The binder covered a surface of loops, strands and helices on the probable chemoreceptor glutamine deamidase CheD, a bacterial protein, where nonpolar side chains lay among polar and charged ones. All structures and binding outcomes here were predicted, and none was measured.

Target sequence: MNRIVIGVADLKISSNIEDMLITYALGSCIAVAVYDPVVKVGGLLHFMLPDSKLDLNKAKAAPAMFADTGIPLLFKSCYRLGAKKRRMIVKVAGGASSTDNSNYFRVGQKNITALRKIFWKNNVLIDGEDTGGGHNRTVSLDIFSGKVVVKNSSGVWKEL

Starting binder sequence: QESEEEMERLFRELQEIDRKIEEFFRRSGGEPSGEEPEELKKLQEEYRKLMDKFIELFGARLR

Backbone model:
């Protein structure tokens, strides 16, 4: 099994059944995991902020930083490997109010609202969700099975 | 301008933590099961502190 780490404001895709995509330290950020079980193509996005209009220059340089630029890029990247929109299983996690500033500015909540609006506008159902609260999360996607696992800061694992 | 450059520095520091986490797992030959090693816990805590500072500087835009 190959571990592929997705960092802040980044995304990775894979069609290699030996890969596990994983991202750490989700506070107010969101992990979006997508998977086409027919062709075994998956992707994992770690976005930080809800809207590219907050910083258009940064959105050009790092489109994965924002929900509205990162989510389309994630899907398009999967399509290049043969994934089909109607087959995509979508699981999301994060959006906590885990620090004083993330709580005060409601960053986690704004990220959750943004991702739901984007998926609603594009007729994409969210098949599993673990959002909000006050704890950090780690999220993994296993390319062989499509299994998405969320680990909270207390070390408890949960499959979405 | 000045806060913009500070946010860029904080973002680069966050990316460096991501690199250190990747290197940690490369050196250790894979993910240990069960308890997270102390080095990994320290990296995640540093990440949290940097993210909070980033949000503080970005806060006016989040209005």

The binder had 63 residues, forming two helices joined by a loop. Each candidate was made from the running best and compared with it. Residues belong to the binder unless marked as the target's.

## Candidate 1: R48H + D52T

With R48H + D52T, predicted binding weakened. On helix 2, R48 had rested against target T99, and D52 had hydrogen-bonded to target T99 and N101. The altered binder could not be placed reliably, so its contacts offered no explanation. The starting design remained the running best.

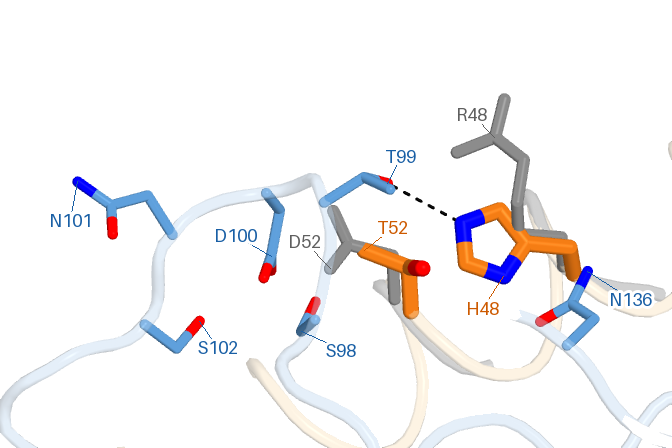
R48H and D52T near target T99 and N101, with old side chains gray, new ones orange and target residues blue. These views use one predicted model apiece and draw its polar contacts as dashes; the discussion ignores those that don't recur across predictions.

## Candidate 2: Y47H + F54W + F58Y

Y47H + F54W + F58Y gave a predicted better binder than the running best. On helix 2, W54 kept the contact with target M48 and also reached target L49 and M65. Y58 still lay against target L49 and L54, while H47 kept target A25 but released target V8. The larger tryptophan ring plausibly covered the nonpolar patch better, though no change was isolated. All three were carried forward.

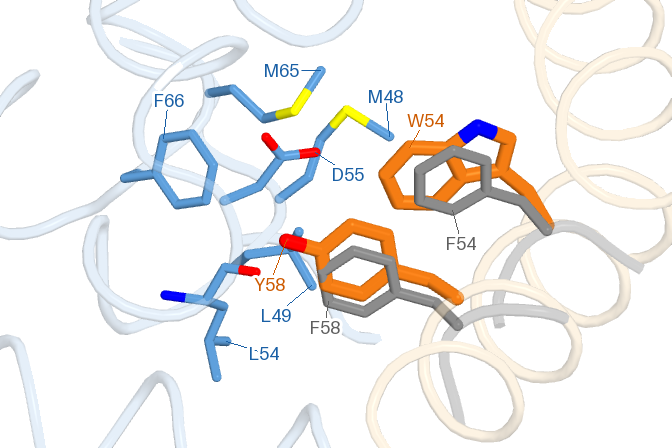
F54W and F58Y beside target M48, L49, L54 and M65.

## Candidate 3: R19Q + I21L

On this prediction, R19Q + I21L made binding weaker. Position 19 on helix 1 had no lasting contact either way, and leucine met target Y24 as isoleucine had. The loop's P32 lost a backbone hydrogen bond to target K151, but contacts at the changed positions did not explain the loss.

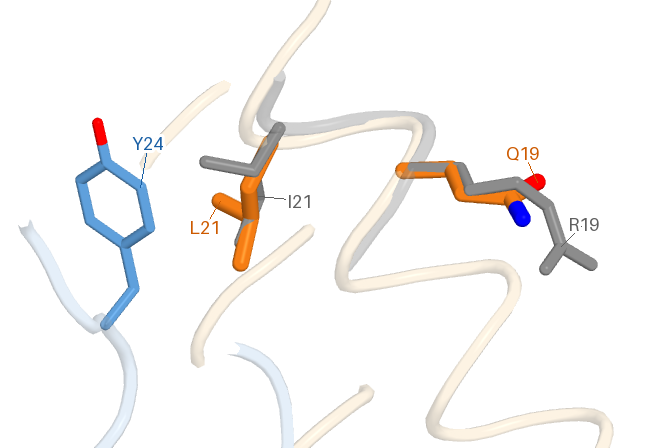
R19Q and I21L, shown with target Y24.

## Candidate 4: I21L + R26E

The computed outcome of I21L + R26E was a loss of target engagement. L21 again touched target Y24, and position 26 had no stable partner. Loop contacts shifted: E31 lost its salt bridge to target R3, while E36 gained one to target K151. The recurrence of I21L hinted that side-chain shape mattered there.

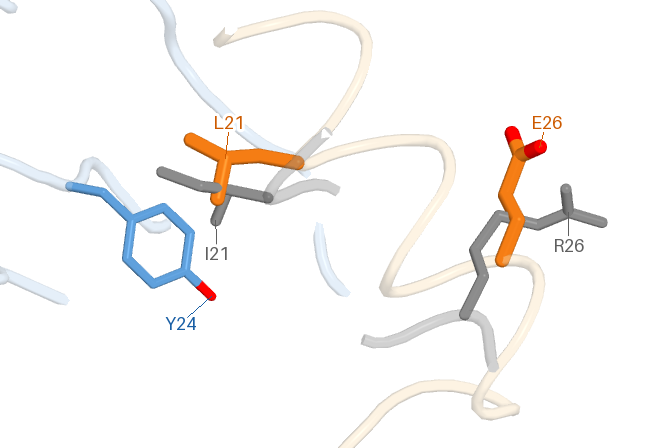
I21L and R26E, shown with target Y24.

## Candidate 5: F25Y + E56A + R63Q

F25Y + E56A + R63Q had essentially no effect on predicted binding. Tyrosine sat against target R3 and Y24 like the phenylalanine it resembled. The other changes removed only glancing contacts, around target N101 and Y104. None was kept.

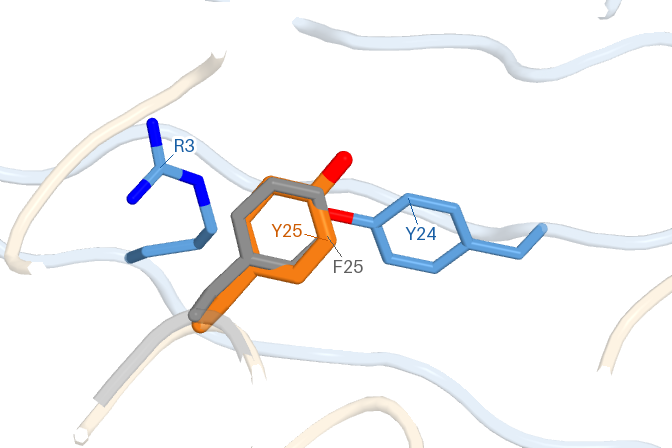
F25Y beside target R3 and Y24.

## Candidate 6: E35H + R48S + R61V

With E35H + R48S + R61V, modelled binding weakened sharply. In the running best, R48 hydrogen-bonded to target N136 and the backbone of target S97 and G134; the short serine only grazed target N136. V61 gave up a salt bridge to target D55, and H35 lost faint contacts. Any of these losses could have contributed.

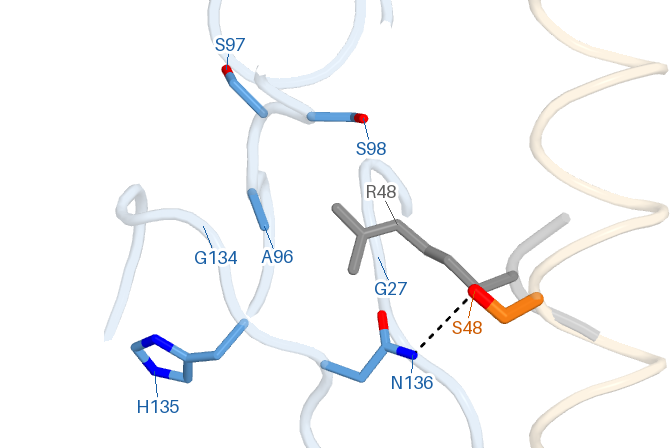
R48S near target S97, G134 and N136.

## Candidate 7: L14F + I21F + D52Y

L14F + I21F + D52Y was predicted to bind more poorly than the running best. F14 pressed against target V8 and M48, and F21 reached target A25 as well as Y24. Y52 traded a hydrogen bond to target S98 for packing against target N101. However, F11 lost target V8 and M48, suggesting that the new ring at 14 displaced its neighbour.

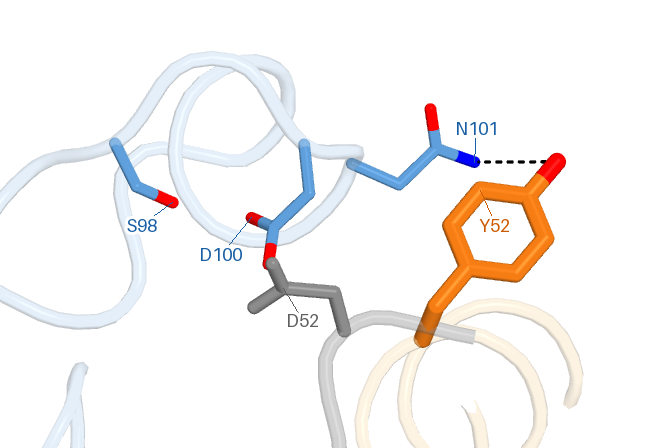
D52Y near target S98, D100 and N101.

## Candidate 8: L14E + F25L + R48G

By this prediction, L14E + F25L + R48G made binding much weaker. No trustworthy arrangement of the complex emerged, leaving the cause uncertain. The changes put a charge where L14 had brushed nonpolar target V8, removed the ring beside target Y24, and replaced the hydrogen-bonding R48 with glycine, which tends to destabilize helices.

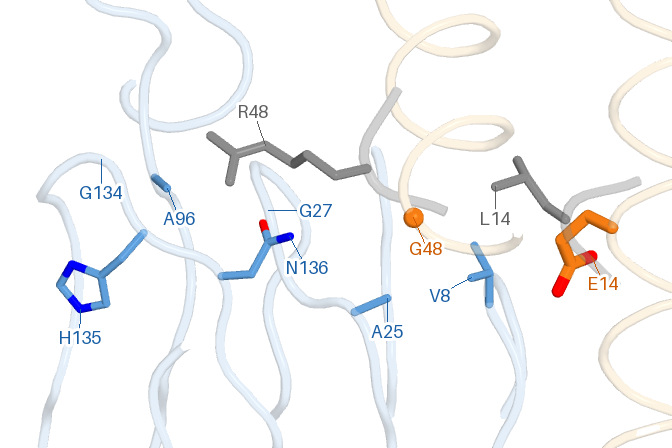
L14E and R48G, shown with target V8, G27 and N136.

## Candidate 9: D18S + E31R + D52F

For D18S + E31R + D52F, the predicted result was a loss. On helix 1, S18 lacked the aspartate's hydrogen bond to the backbone of target V8. R31 turned a salt bridge with target R3 into a meeting of positive charges, though it reached target S140 and W157. F52 exchanged the bond to target S98 for contact with target D100 and Y104.

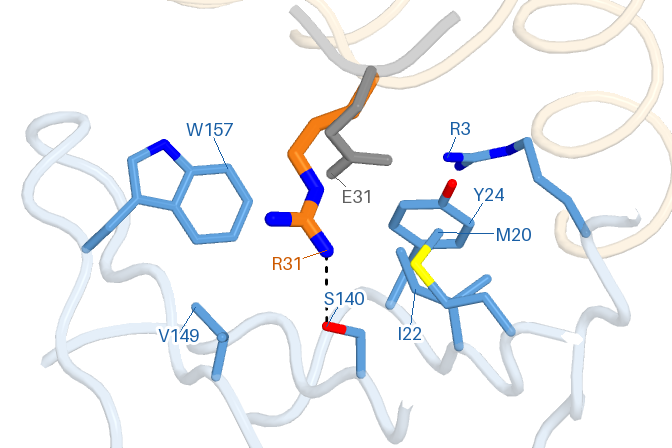
E31R near target R3, S140 and W157.

## Candidate 10: D18S + E31R + R48Q

D18S + E31R + R48Q weakened computed binding. The backbone bond to target V8 and the salt bridge to target R3 disappeared again. Q48 only skimmed target G27, S28 and N136, without the arginine's hydrogen bonds. Each change removed a polar interaction, so none could be singled out.

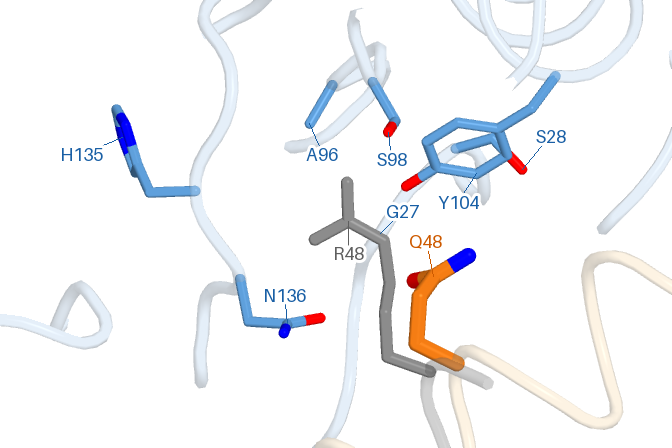
R48Q near target G27, S28 and N136.

## Candidate 11: F25Q + R48T

With F25Q + R48T, predicted binding improved. Where phenylalanine had only packed, the glutamine amide hydrogen-bonded to target R3 and Y24. T48 gave up the arginine's backbone bonds but kept a hydrogen bond to target N136, and L40 settled against target Y24. Better polar pairing may have explained the gain, and a long side chain at 48 appeared dispensable. Both changes were carried forward.

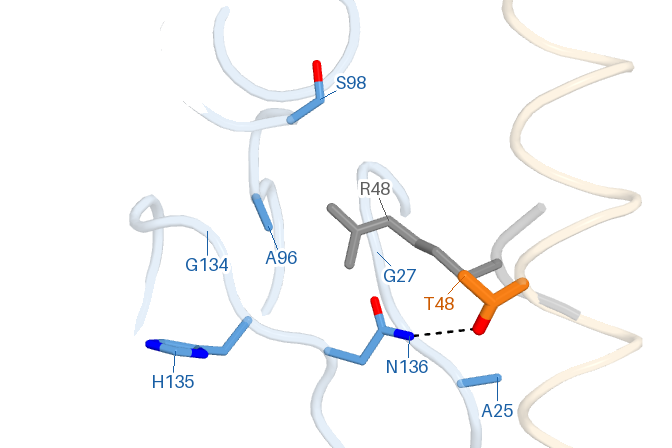
R48T near target G27, G134 and N136.

## Candidate 12: I21L + Q25Y

I21L + Q25Y gave a far poorer predicted binder than the running best. L21 still touched target Y24. Y25 kept a hydrogen bond to that residue but lost the one to target R3. That bond may have mattered, although I21L had also accompanied earlier losses.

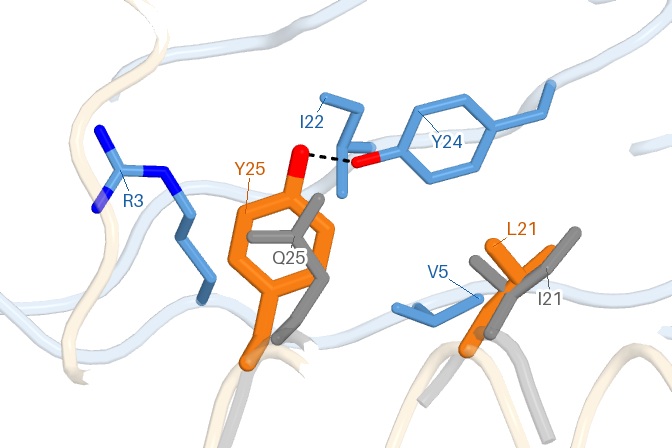
I21L and Q25Y beside target R3 and Y24.

## Candidate 13: Q25K + E56I

On this prediction, Q25K + E56I made binding far weaker. K25 bonded to target R3 through its backbone and no longer hydrogen-bonded to target Y24. Its positive charge was probably unwelcome beside an arginine. I56 merely brushed target F105, where glutamate had made no lasting contact.

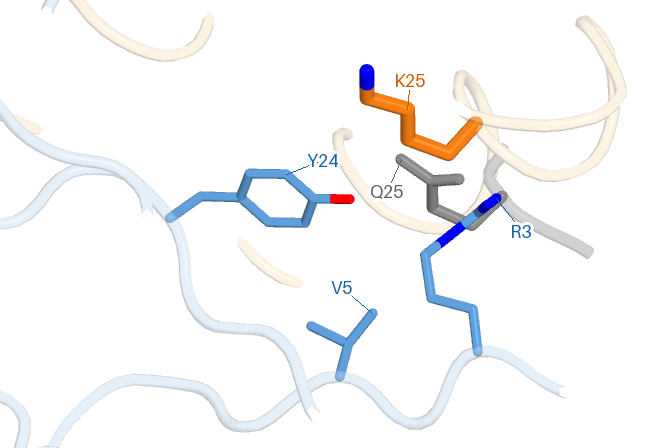
Q25K near target R3, V5 and Y24.

## Candidate 14: E22D + R26E + M51H

The modelled outcome of E22D + R26E + M51H was a loss of engagement. D22 stayed against target V5, and position 26 remained unpartnered. On helix 2, H51 kept target C29 but lost target M48, while Y58 slipped off target L54. Flexible, nonpolar methionine probably suited this patch better than a polar ring.

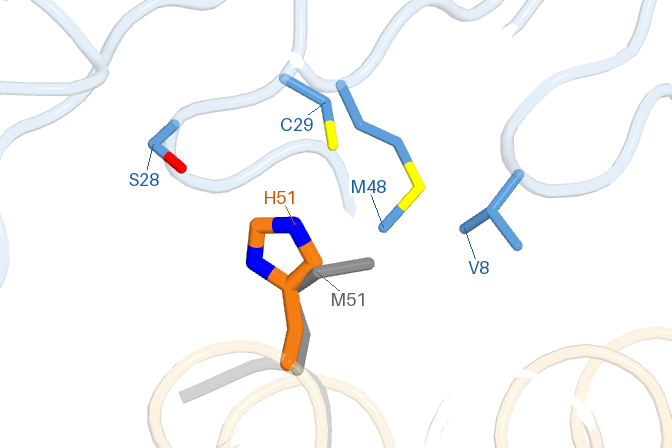
M51H beside target C29 and M48.

## Candidate 15: I21L + E22D + T48H

I21L + E22D + T48H weakened predicted binding. L21 kept target Y24, D22 added a hydrogen bond to the backbone of target V5, and H48 retained the bond to target N136 while reaching target A25. These richer contacts did not account for the decline.

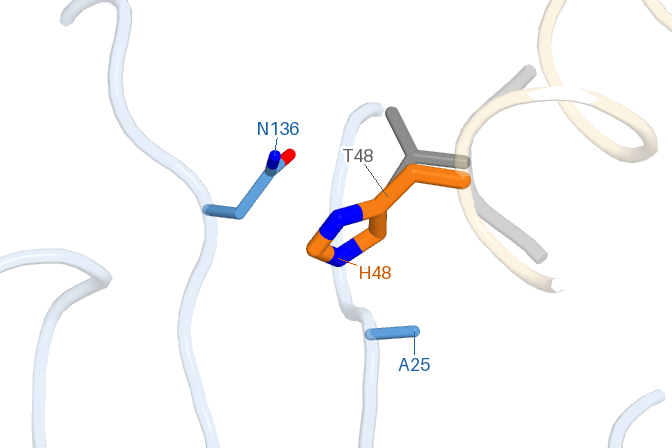
T48H beside target A25 and N136.

## Candidate 16: E4D + D52V

With E4D + D52V, computed binding held steady, and neither change was kept. Neither position engaged the target consistently before or after. D52 had already lost its earlier hydrogen bonds in the running best, which probably explained why valine was tolerated.

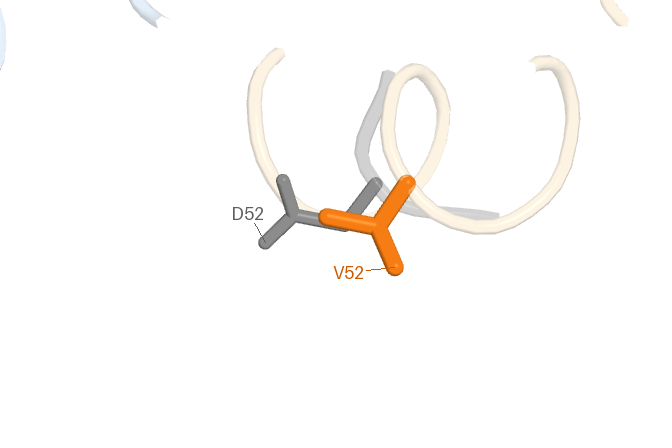
D52V, with no target residue close enough to draw.

## Candidate 17: Q15N + Q44E + E56N

Q15N + Q44E + E56N was expected to bind far more poorly than the running best. Q44 on helix 2 had leaned on target Y24, whereas E44 only grazed target N136 and T138. Position 15 remained marginal near target V8, and 56 had no stable partner. Introducing a charge at 44 and losing its packing seemed the likeliest cause.

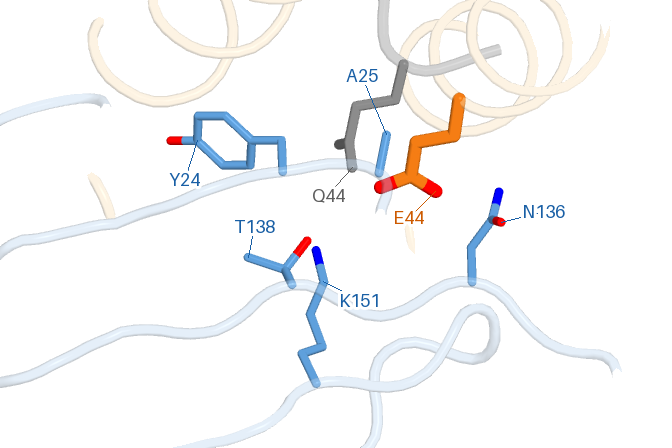
Q44E near target Y24, N136 and T138.

## Candidate 18: E22Q + P32Q + A60E

By this prediction, E22Q + P32Q + A60E left binding about the same. Q22 added hydrogen bonds to the backbone of target R3 and V5, Q32 drew closer to target R3, and E60 brushed target F105. Exposed polar groups also bond to water, which may explain the lack of gain. The running best stood.

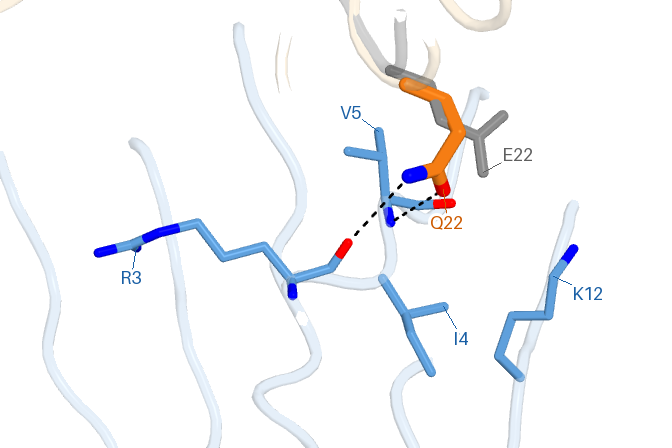
E22Q near target R3 and V5.

## Candidate 19: L14K + E56R + R63K

The predicted outcome of L14K + E56R + R63K was a large loss. Previously, L14 had lightly touched target V8, R63 had grazed target Y104, and E56 had been free. The new complex could not be modelled with confidence. As with L14E, a charge beside the nonpolar patch was a plausible but unproven cause.

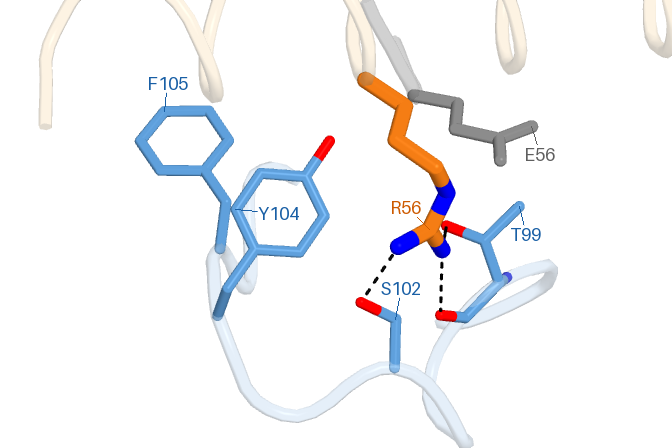
E56R near target S102, Y104 and F105.

## The resulting design

Candidate 11 was the overall best, carrying F25Q + Y47H + R48T + F54W + F58Y. It was predicted to bind far better than the start, with moderate confidence in the modelled interface.

Final binder sequence: QESEEEMERLFRELQEIDRKIEEFQRRSGGEPSGEEPEELKKLQEEHTKLMDKWIELYGARLR

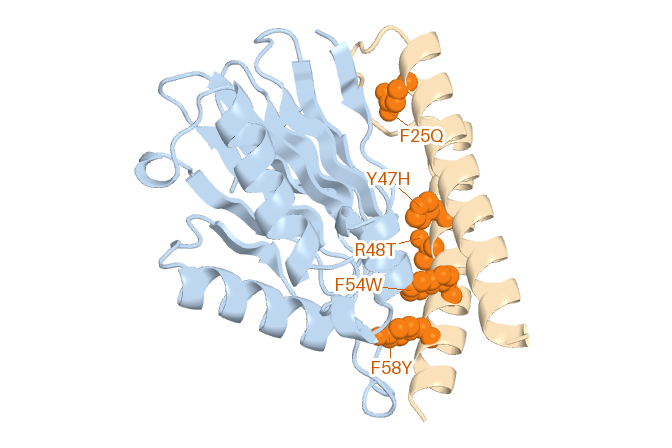
The whole final complex, with the target pale blue, the binder pale orange and side chains that differ from the start as orange spheres.

The predictions favored broad nonpolar cover around target M48 and L49, supplied by F11, M51 and the aromatic pair W54 and Y58. Nearby, H47 met target A25 and I55 met target V107, though I55, like F11, was never varied. Around target R3 and Y24, they favored isoleucine at 21 and neutral glutamines at 25 and 44. They also favored an aspartate at 18 bonded to the backbone of target V8, and a threonine at 48 bonded to target N136.

They disfavored charge or extra bulk at 14, leucine or phenylalanine at 21, positive charge at 25 or 31 near target R3, glutamate at 44 and histidine at 51. Because every candidate combined changes, each preference remained an inference. Overall, the predictions favored side chains matched in shape and charge to this surface over simply adding contacts.